The target is a BD-FAE-like domain-containing protein from Pseudomonadota.

Target sequence: MPQDLYRNRDFIPDFDEIIAETAARSREFSRRADIRADVAYGPGPRERMDIMFPPRIAKGAPLHMFIHGGYWRSGSKEDHRLIAAPVLAAGGIAAIVTYDLMPGTRLDAIVAQVRAAARHLVAMAPDLGADATRLTASGHSAGAHLASYLAATSPQENASPDLPALKGLLLVSGIYDLTDIPDSFLKYEAKMTPAEASAWSPLTSRHLDGPRRIIMLGEMDTAPFHVQGQQFASLLKRNTPEGELRIEAGLNHLTIVLALGDPKSPAGLCLSQLVGE

Starting binder sequence: MTREELVKEAEDTIKEFEKQGLKTDEMVVAYDVLLEMYAKFIKNDTEQSRQKLAYMIKKSKRILKQ

A model of the two together, with the target as the first chain:
Amino acid sequence: MPQDLYRNRDFIPDFDEIIAETAARSREFSRRADIRADVAYGPGPRERMDIMFPPRIAKGAPLHMFIHGGYWRSGSKEDHRLIAAPVLAAGGIAAIVTYDLMPGTRLDAIVAQVRAAARHLVAMAPDLGADATRLTASGHSAGAHLASYLAATSPQENASPDLPALKGLLLVSGIYDLTDIPDSFLKYEAKMTPAEASAWSPLTSRHLDGPRRIIMLGEMDTAPFHVQGQQFASLLKRNTPEGELRIEAGLNHLTIVLALGDPKSPAGLCLSQLVGE
Amino acid sequence: MTREELVKEAEDTIKEFEKQGLKTDEMVVAYDVLLEMYAKFIKNDTEQSRQKLAYMIKKSKRILKQ
Repeated sequence: MPQDLYRNRDFIPDFDEIIAETAARSREFSRRADIRADVAYGPGPRERMDIMFPPRIAKGAPLHMFIHGGYWRSGSKEDHRLIAAPVLAAGGIAAIVTYDLMPGTRLDAIVAQVRAAARHLVAMAPDLGADATRLTASGHSAGAHLASYLAATSPQENASPDLPALKGLLLVSGIYDLTDIPDSFLKYEAKMTPAEASAWSPLTSRHLDGPRRIIMLGEMDTAPFHVQGQQFASLLKRNTPEGELRIEAGLNHLTIVLALGDPKSPAGLCLSQLVGE
Repeated sequence: MTREELVKEAEDTIKEFEKQGLKTDEMVVAYDVLLEMYAKFIKNDTEQSRQKLAYMIKKSKRILKQ
């Protein structure tokens, strides 16, 4: 069988062990953290976020939202709470966001859900003691794809979406060209259509001025992630001087999440710095 | 695919971009990234650089058909 370069399991020998470690670090961090769990931002069953607070909140704390991966058809906020650690270390309030999944929920609806999460978090900012003008976002893999639409519009959208001002966007091992997804190993899992893929590819979408954008890759990510990340960084540089590409040595598609959730790692420090300004 | 075959495919694809002209931001970015992946492959021919170049050629051919 030809190798599917999107099937990360085939390129990461300890795939299940890394997934388990990510979940374990999230559980351990949850035991120490101040959490407001399962905050609803919409009517869908997975339109929920966990809000996590630093031990002492300075007036006007920054807000950060993180959007998990799982190829739009899996993943959980509970298994990604570790990402809050660098956010809280910067004095920020973290929202770990989940969303309804494909195939039952279509891709345009999922993008709308992630956008609604951002609006809800901004509306909460006064009650949280946060500064809504200091909103940043990040995402991993499919979550980076979704997070990019917090500051982008699809060519298929007739009206401008209602998007909060975003100061920064950190996109980790993202997917920016969905053309191959419908015929990938995900054909029967996500059941993404060619029309959805065409409509919701960041490389052919309009990217809004405002946020500083950082494109981050694991050195050991497979070719689609590298090529698309390079293309997106190049596109951003042509249209905004604030695009940046970072390649994290020795990290693969999954170990980059462990690094992102570690406040002392280069990836975790990058997240902390973005949150803090 | 041999080194020589991959070189020929990359060079043919580069020529096709130049022949059509770079009409969109997508084409400009694809051309620039293809040139970079080609240069990196020529400098250091590894399994990883081959996969990136081959993948970029495939994407480029799709873009050129539009």

All structures and effects on binding described here are computed predictions, and none has been measured.

Design 1 makes the edit Tyr55Ile in the starting binder, and predicted affinity falls sharply. In the binder's third helix, Tyr55 hydrogen-bonds to target Tyr6 and Gln228 while lying against Ala223, Pro224 and Val227. Isoleucine is hydrophobic too, but it is shorter and has neither ring nor hydroxyl, so it probably cannot fill this site or satisfy its polar groups. The variant cannot be placed reliably on the target, and the starting binder remains the incumbent, the best design so far.

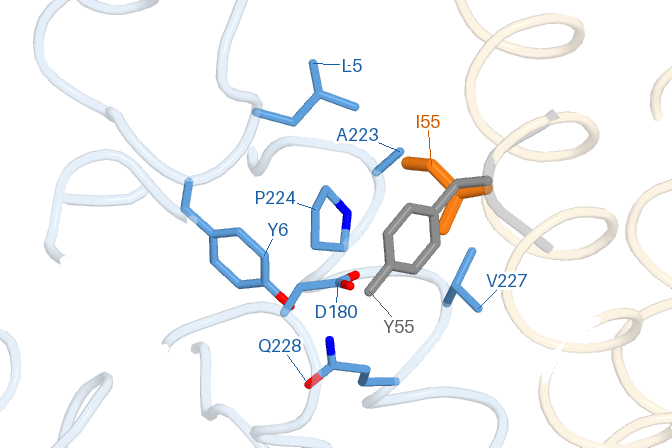
Tyr55Ile laid onto the earlier pose near target Tyr6, Pro224, Val227 and Gln228, with the old side chain gray, the new one orange and target residues blue. Here and below, any dashes link polar atoms that lie close in one sampled model; the text counts only contacts that most of the models share.

Design 2 combines Glu26Tyr, Val29Lys, Glu36Ala and Gln48Gly, which together are predicted to impair binding severely. Val29, in the binder's second helix, normally rests against target Gln231, Ser234 and Leu235, and lysine would bring a charge into that snug contact. Alanine cannot keep the hydrogen bond from Glu36 to target Gln230, nor glycine the one from Gln48 to the backbone of target Glu219. Glu26 only grazes target Thr204. No dependable binding geometry emerges, and the loss cannot be assigned to one edit.

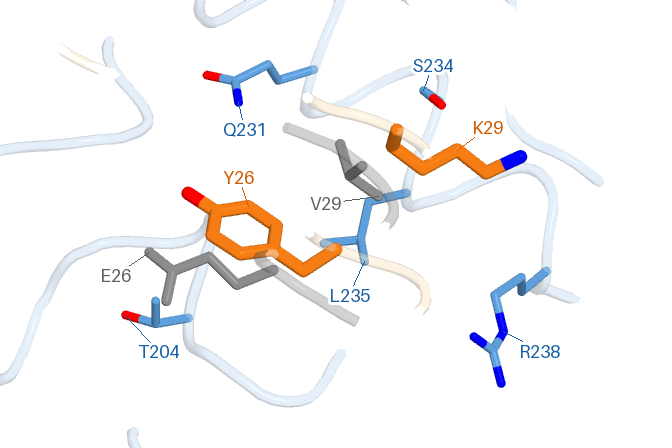
Val29Lys and Glu26Tyr with target Thr204, Gln231, Ser234 and Leu235.

With Met37Phe, design 3 leaves predicted affinity about the same. Phenylalanine in the second helix covers target Val227 and Gln230 just as methionine does, suggesting that either large nonpolar side chain suits this surface. Elsewhere, binder Gln48 loses its hydrogen bond to target Glu219, with no evident net cost. The edit is not kept.

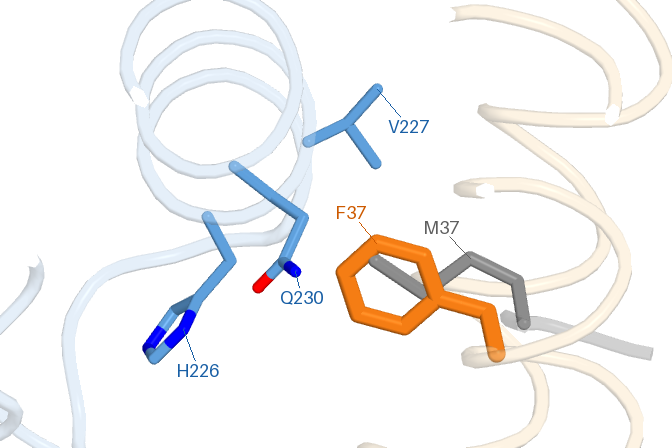
Met37Phe beside target His226, Val227 and Gln230.

Design 4 carries Asp25Ile, Val29Glu, Glu36Ser and Gln48Tyr, and predicted affinity falls steeply. Isoleucine cannot form the salt bridge between binder Asp25 and target Arg238, and glutamate puts a charge where Val29 meets target Leu235. The hydrogen-bonding side chains at binder positions 36 and 48 are also replaced. The placement of this variant is uncertain, so these are only candidate causes, although design 2 likewise pairs a charged residue 29 with a large loss.

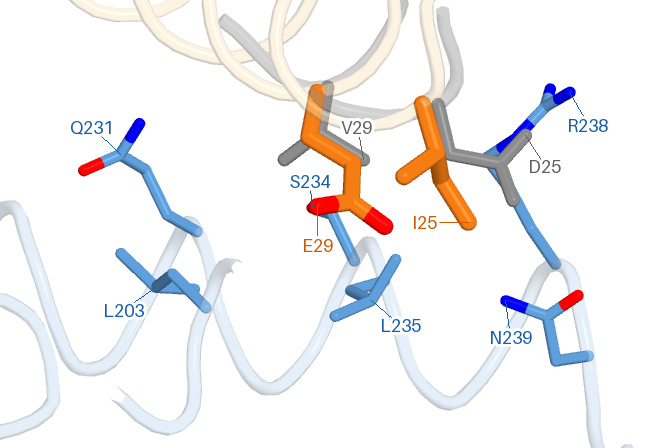
Val29Glu and Asp25Ile laid onto the earlier pose near target Gln231, Leu235 and Arg238.

The single edit in design 5, Lys52Ile, is predicted to improve binding. Both side chains extend from the third helix to target Ala223 and His226. Lysine seems to serve here mainly through its hydrocarbon stem, and isoleucine may offer similar cover with less flexibility and no charge to desolvate. Neighboring binder Gln51 now touches target Leu5 and Ala223 and hydrogen-bonds to the Ala223 backbone, while binder Met56 loses contact with target Gln231. This design becomes the incumbent, and Ile52 is carried forward.

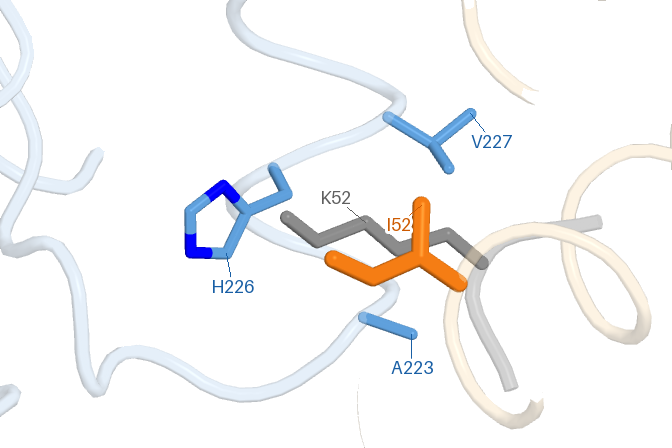
Lys52Ile beside target Ala223, His226 and Val227.

Design 6 introduces Val28Ala, Met37Phe, Asn44Lys and Gln48Lys, with little change in predicted affinity. Shortening binder Val28 leaves only a faint contact with target Arg238, and Phe37 again takes over the contacts of methionine. Binder residue 44, in a loop, makes no lasting contact with the target in either form. Lys48 hydrogen-bonds to the backbone of target Asp221 instead of Glu219, which suggests that this target loop can accept more than one long polar side chain. Small gains and losses may cancel, and the incumbent stays.

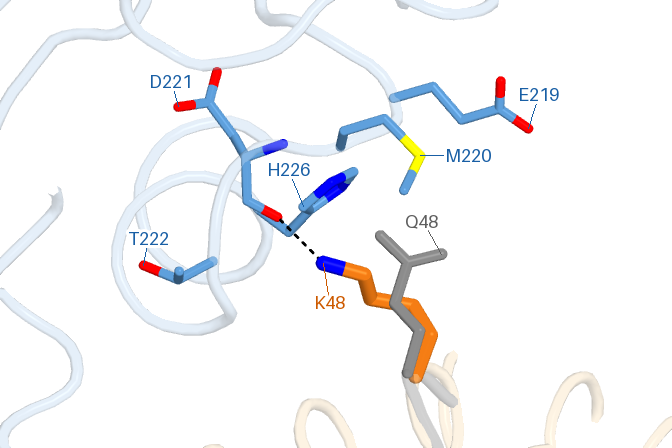
Gln48Lys near target Glu219, Asp221 and Thr222.

In design 7, the edits Asp25His, Lys58Tyr, Lys59Glu and Arg62Asn are predicted to impair binding. The incumbent's third helix presents a basic face to an acidic target loop, with Lys59 paired to target Asp177 and both Lys58 and Arg62 to target Asp180. The variant loses these salt bridges and places Glu59 close to both aspartates, where repulsion is likely. Tyr58 still hydrogen-bonds to Asp180 and touches target Met1, but Asn62 has no steady partner. His25 trades the salt bridge to target Arg238 for packing against that residue and Leu235, and binder Gln51 loses its contacts. Poorer charge matching is a plausible explanation, though no edit is isolated, and none is kept.

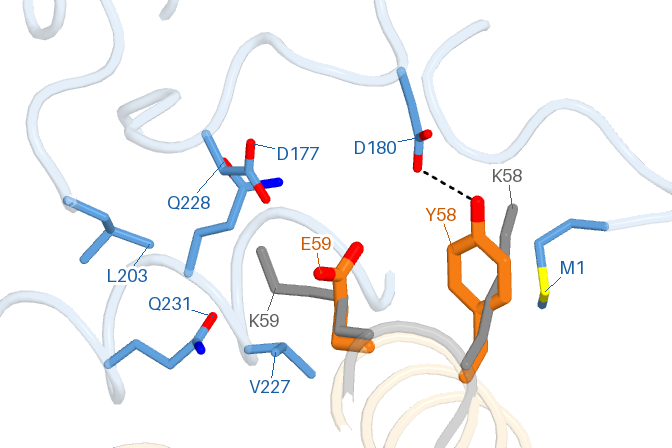
Lys59Glu and Lys58Tyr with target Met1, Asp177, Asp180 and Gln231.

Design 8 tests Lys40Ile, and predicted affinity is essentially unchanged. Lys40, in the binder's second helix, only brushes target Gln230, and isoleucine makes no persistent contact. The swap that helps at position 52 probably does little here because there is hardly any target surface within reach. The incumbent retains lysine.

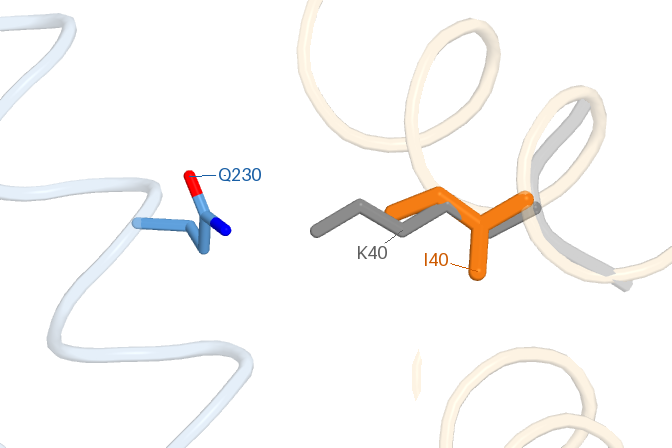
Lys40Ile near target Gln230.

Design 9 makes the conservative edit Ile52Leu, and predicted affinity falls. Leucine meets the same target residues, Ala223 and His226, but binder Tyr55 loses its hydrogen bond to target Tyr6. The different branching of leucine may shift the helix enough to disturb the tyrosine one turn away. Hydrophobicity alone therefore seems insufficient at position 52, and isoleucine stays.

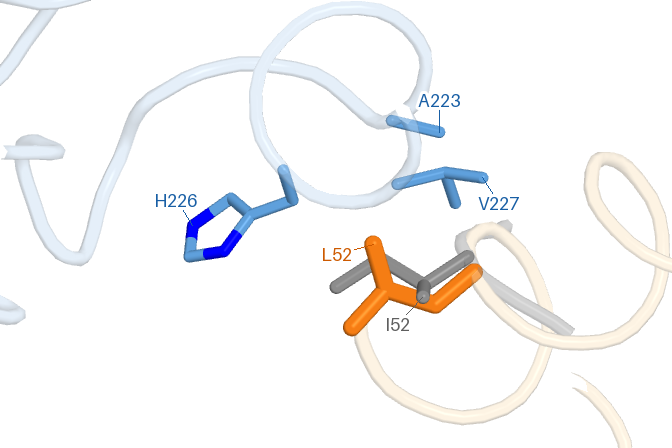
Ile52Leu beside target Ala223, His226 and Val227.

Asp25Asn, Val28Phe, Gln48Leu and Lys59Ile make up design 10, for which predicted affinity falls by a wide margin. The edits remove the charges that pair with target Arg238 and Asp177, along with the amide that bonds to the backbone of target Glu219. They also put a bulky ring where binder Val28 sits against Arg238. Lost polar contacts and crowding could both contribute, but the modelled complex is too uncertain to distinguish them.

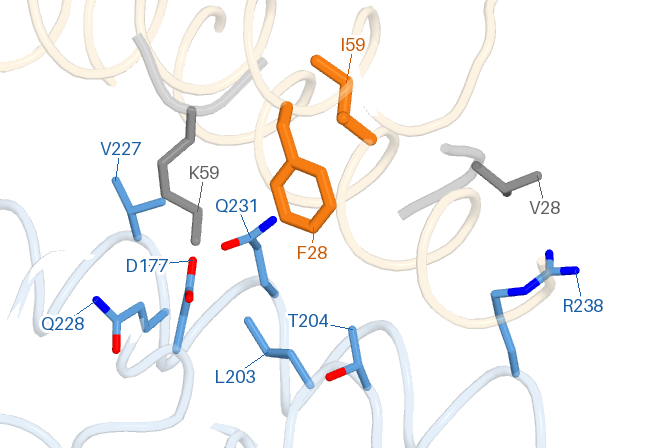
Lys59Ile and Val28Phe laid onto the earlier pose near target Asp177, Gln231 and Arg238.

Design 11 brings together Glu26Gln, Glu36His, Met37Phe and Lys59Ser, and predicted affinity rises. His36 lies against target Gln230, which Glu36 scarcely reaches in the incumbent. Phe37 keeps the contacts with target Val227 and Gln230, and Gln26 stays at the fringe near target Thr204. Ser59 gives up the lysine's salt bridge to target Asp177, its contact with Val227 and its hydrogen bond to Gln231, and only skims Asp177 and Gln231. Meanwhile, binder Tyr55 gains a hydrogen bond to target Asp180, and binder Met56 regains contact with Gln231.

The small serine may let the third helix settle more favorably, but no edit can be credited individually, and Met37Phe alone was neutral in the starting binder. The salt bridge from position 59 appears dispensable in this setting. All four edits are carried forward in the new incumbent.

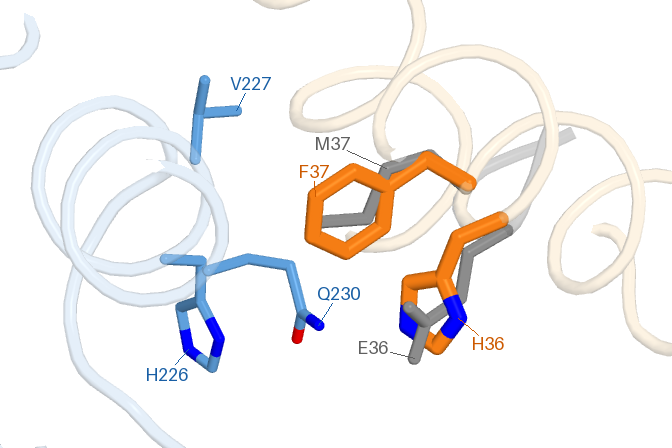
Met37Phe and Glu36His with target His226, Val227 and Gln230.

Design 12 applies Gln26Met and is predicted to bind about as well as the incumbent. Whereas glutamine makes a glancing contact with target Thr204, methionine reaches from the second helix to target Leu203 and Leu235. Binder Ser59 also gains a hydrogen bond to target Gln231. These contacts look chemically suitable and do not explain the absence of a gain. Gln26 is retained.

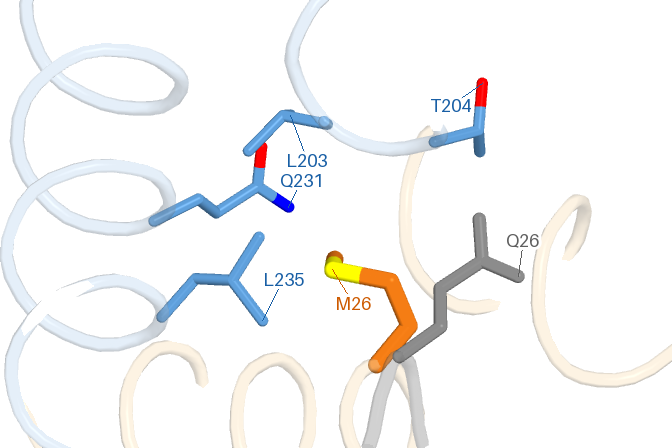
Gln26Met near target Leu203, Thr204 and Leu235.

For design 13, with Gln51Val, predicted affinity holds roughly steady. Gln51 in the third helix touches target Leu5 and Ala223, and the shorter valine keeps only the contact with Leu5. A nonpolar group beside that leucine may offset the lost reach, or the position may simply contribute little. The incumbent is unchanged.

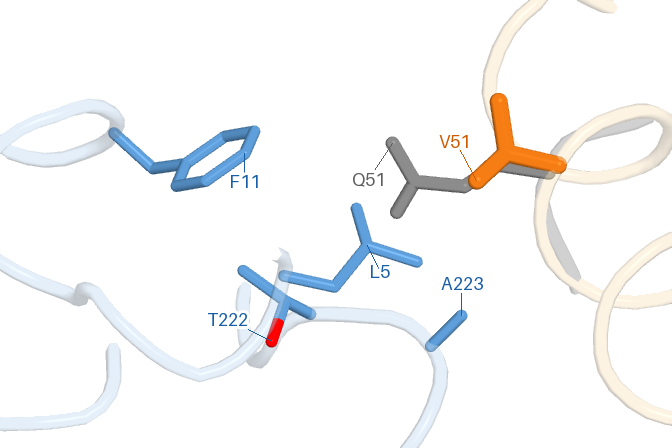
Gln51Val near target Leu5, Phe11 and Ala223.

Design 14 combines Val29Tyr, Phe37His, Gln48Glu and Tyr55Phe, a set predicted to impair binding greatly. Phenylalanine keeps the ring at binder position 55 but lacks the hydroxyl of a tyrosine that now hydrogen-bonds to target Tyr6, Asp180 and Gln228. Tyr29 may be too large for the valine's place against target Gln231, Ser234 and Leu235. His37 makes the cover over target Val227 more polar, and Glu48 cannot ordinarily donate a hydrogen bond to a backbone carbonyl. With no trustworthy model of the complex and several edits at once, the hydroxyl's own importance remains an inference.

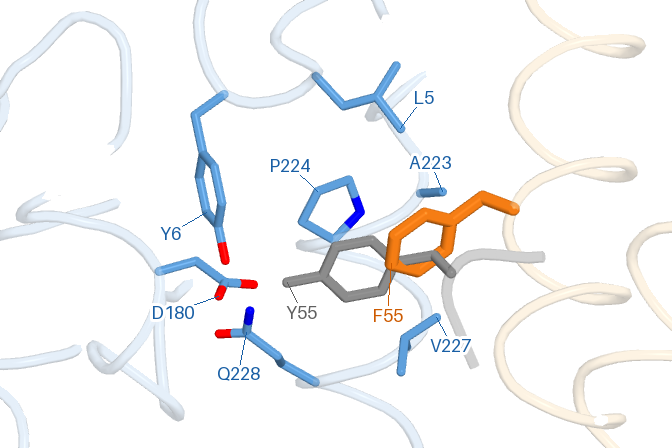
Tyr55Phe among target Tyr6, Asp180, Pro224 and Gln228.

Design 15 contains Val28Tyr, Val29Asn, Ile52Val and Tyr55Arg, and predicted affinity falls far below that of the incumbent. Arginine can donate hydrogen bonds but is unlikely to reproduce the fit of the Tyr55 ring against target Ala223, Pro224 and Val227. Val52 offers less surface to target Ala223 and His226, Asn29 puts a polar group by target Leu235, and Tyr28 may crowd target Arg238. The binder finds no well-defined position, and the contributions cannot be separated.

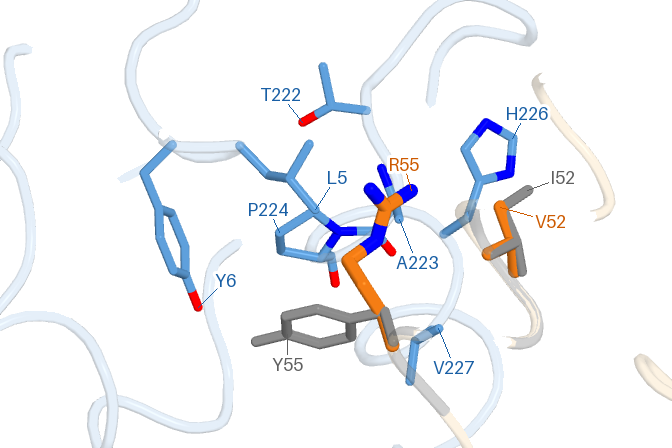
Tyr55Arg and Ile52Val laid onto the earlier pose near target Tyr6, Ala223, His226 and Val227.

Design 11 is the best overall, with a confidently modelled interface and higher predicted affinity than the starting binder. It differs from the start by Glu26Gln, Glu36His, Met37Phe, Lys52Ile and Lys59Ser.

Final binder sequence: MTREELVKEAEDTIKEFEKQGLKTDQMVVAYDVLLHFYAKFIKNDTEQSRQILAYMIKSSKRILKQ

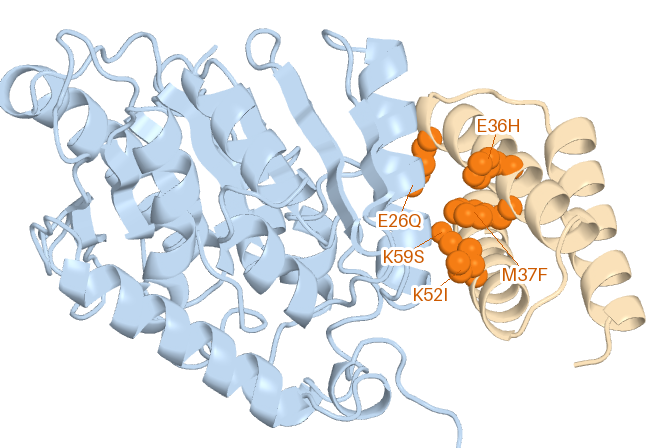
The whole final complex, with the target pale blue, the binder pale orange and side chains that differ from the start shown as orange spheres.

The predictions favor a binder whose second and third helices cover the target helix running from Ala223 to Arg238. Binder Tyr55 appears central, supplying both a ring for packing and hydrogen bonds to target Tyr6, Gln228 and Asp180. At position 52, isoleucine is preferred over both lysine and leucine. Binder Val29, Val33, Met56 and either methionine or phenylalanine at 37 provide nonpolar cover along the target helix, with His36 against target Gln230. Matching charges flank this core, with binder Asp25 facing target Arg238 and binder Lys58 and Arg62 facing target Asp180. Position 48 accommodates a long hydrogen-bond donor and position 59 a small neutral residue, while the single edits at 26, 40 and 51 make little difference.

The predictions argue most directly against replacing Tyr55 or changing the shape of Ile52. On the weaker evidence of combined edits, they also disfavor charged, polar or bulky residues at 29, aromatic rings at 28, loss of the flanking charges, and an acidic residue at 59 facing target Asp177 and Asp180.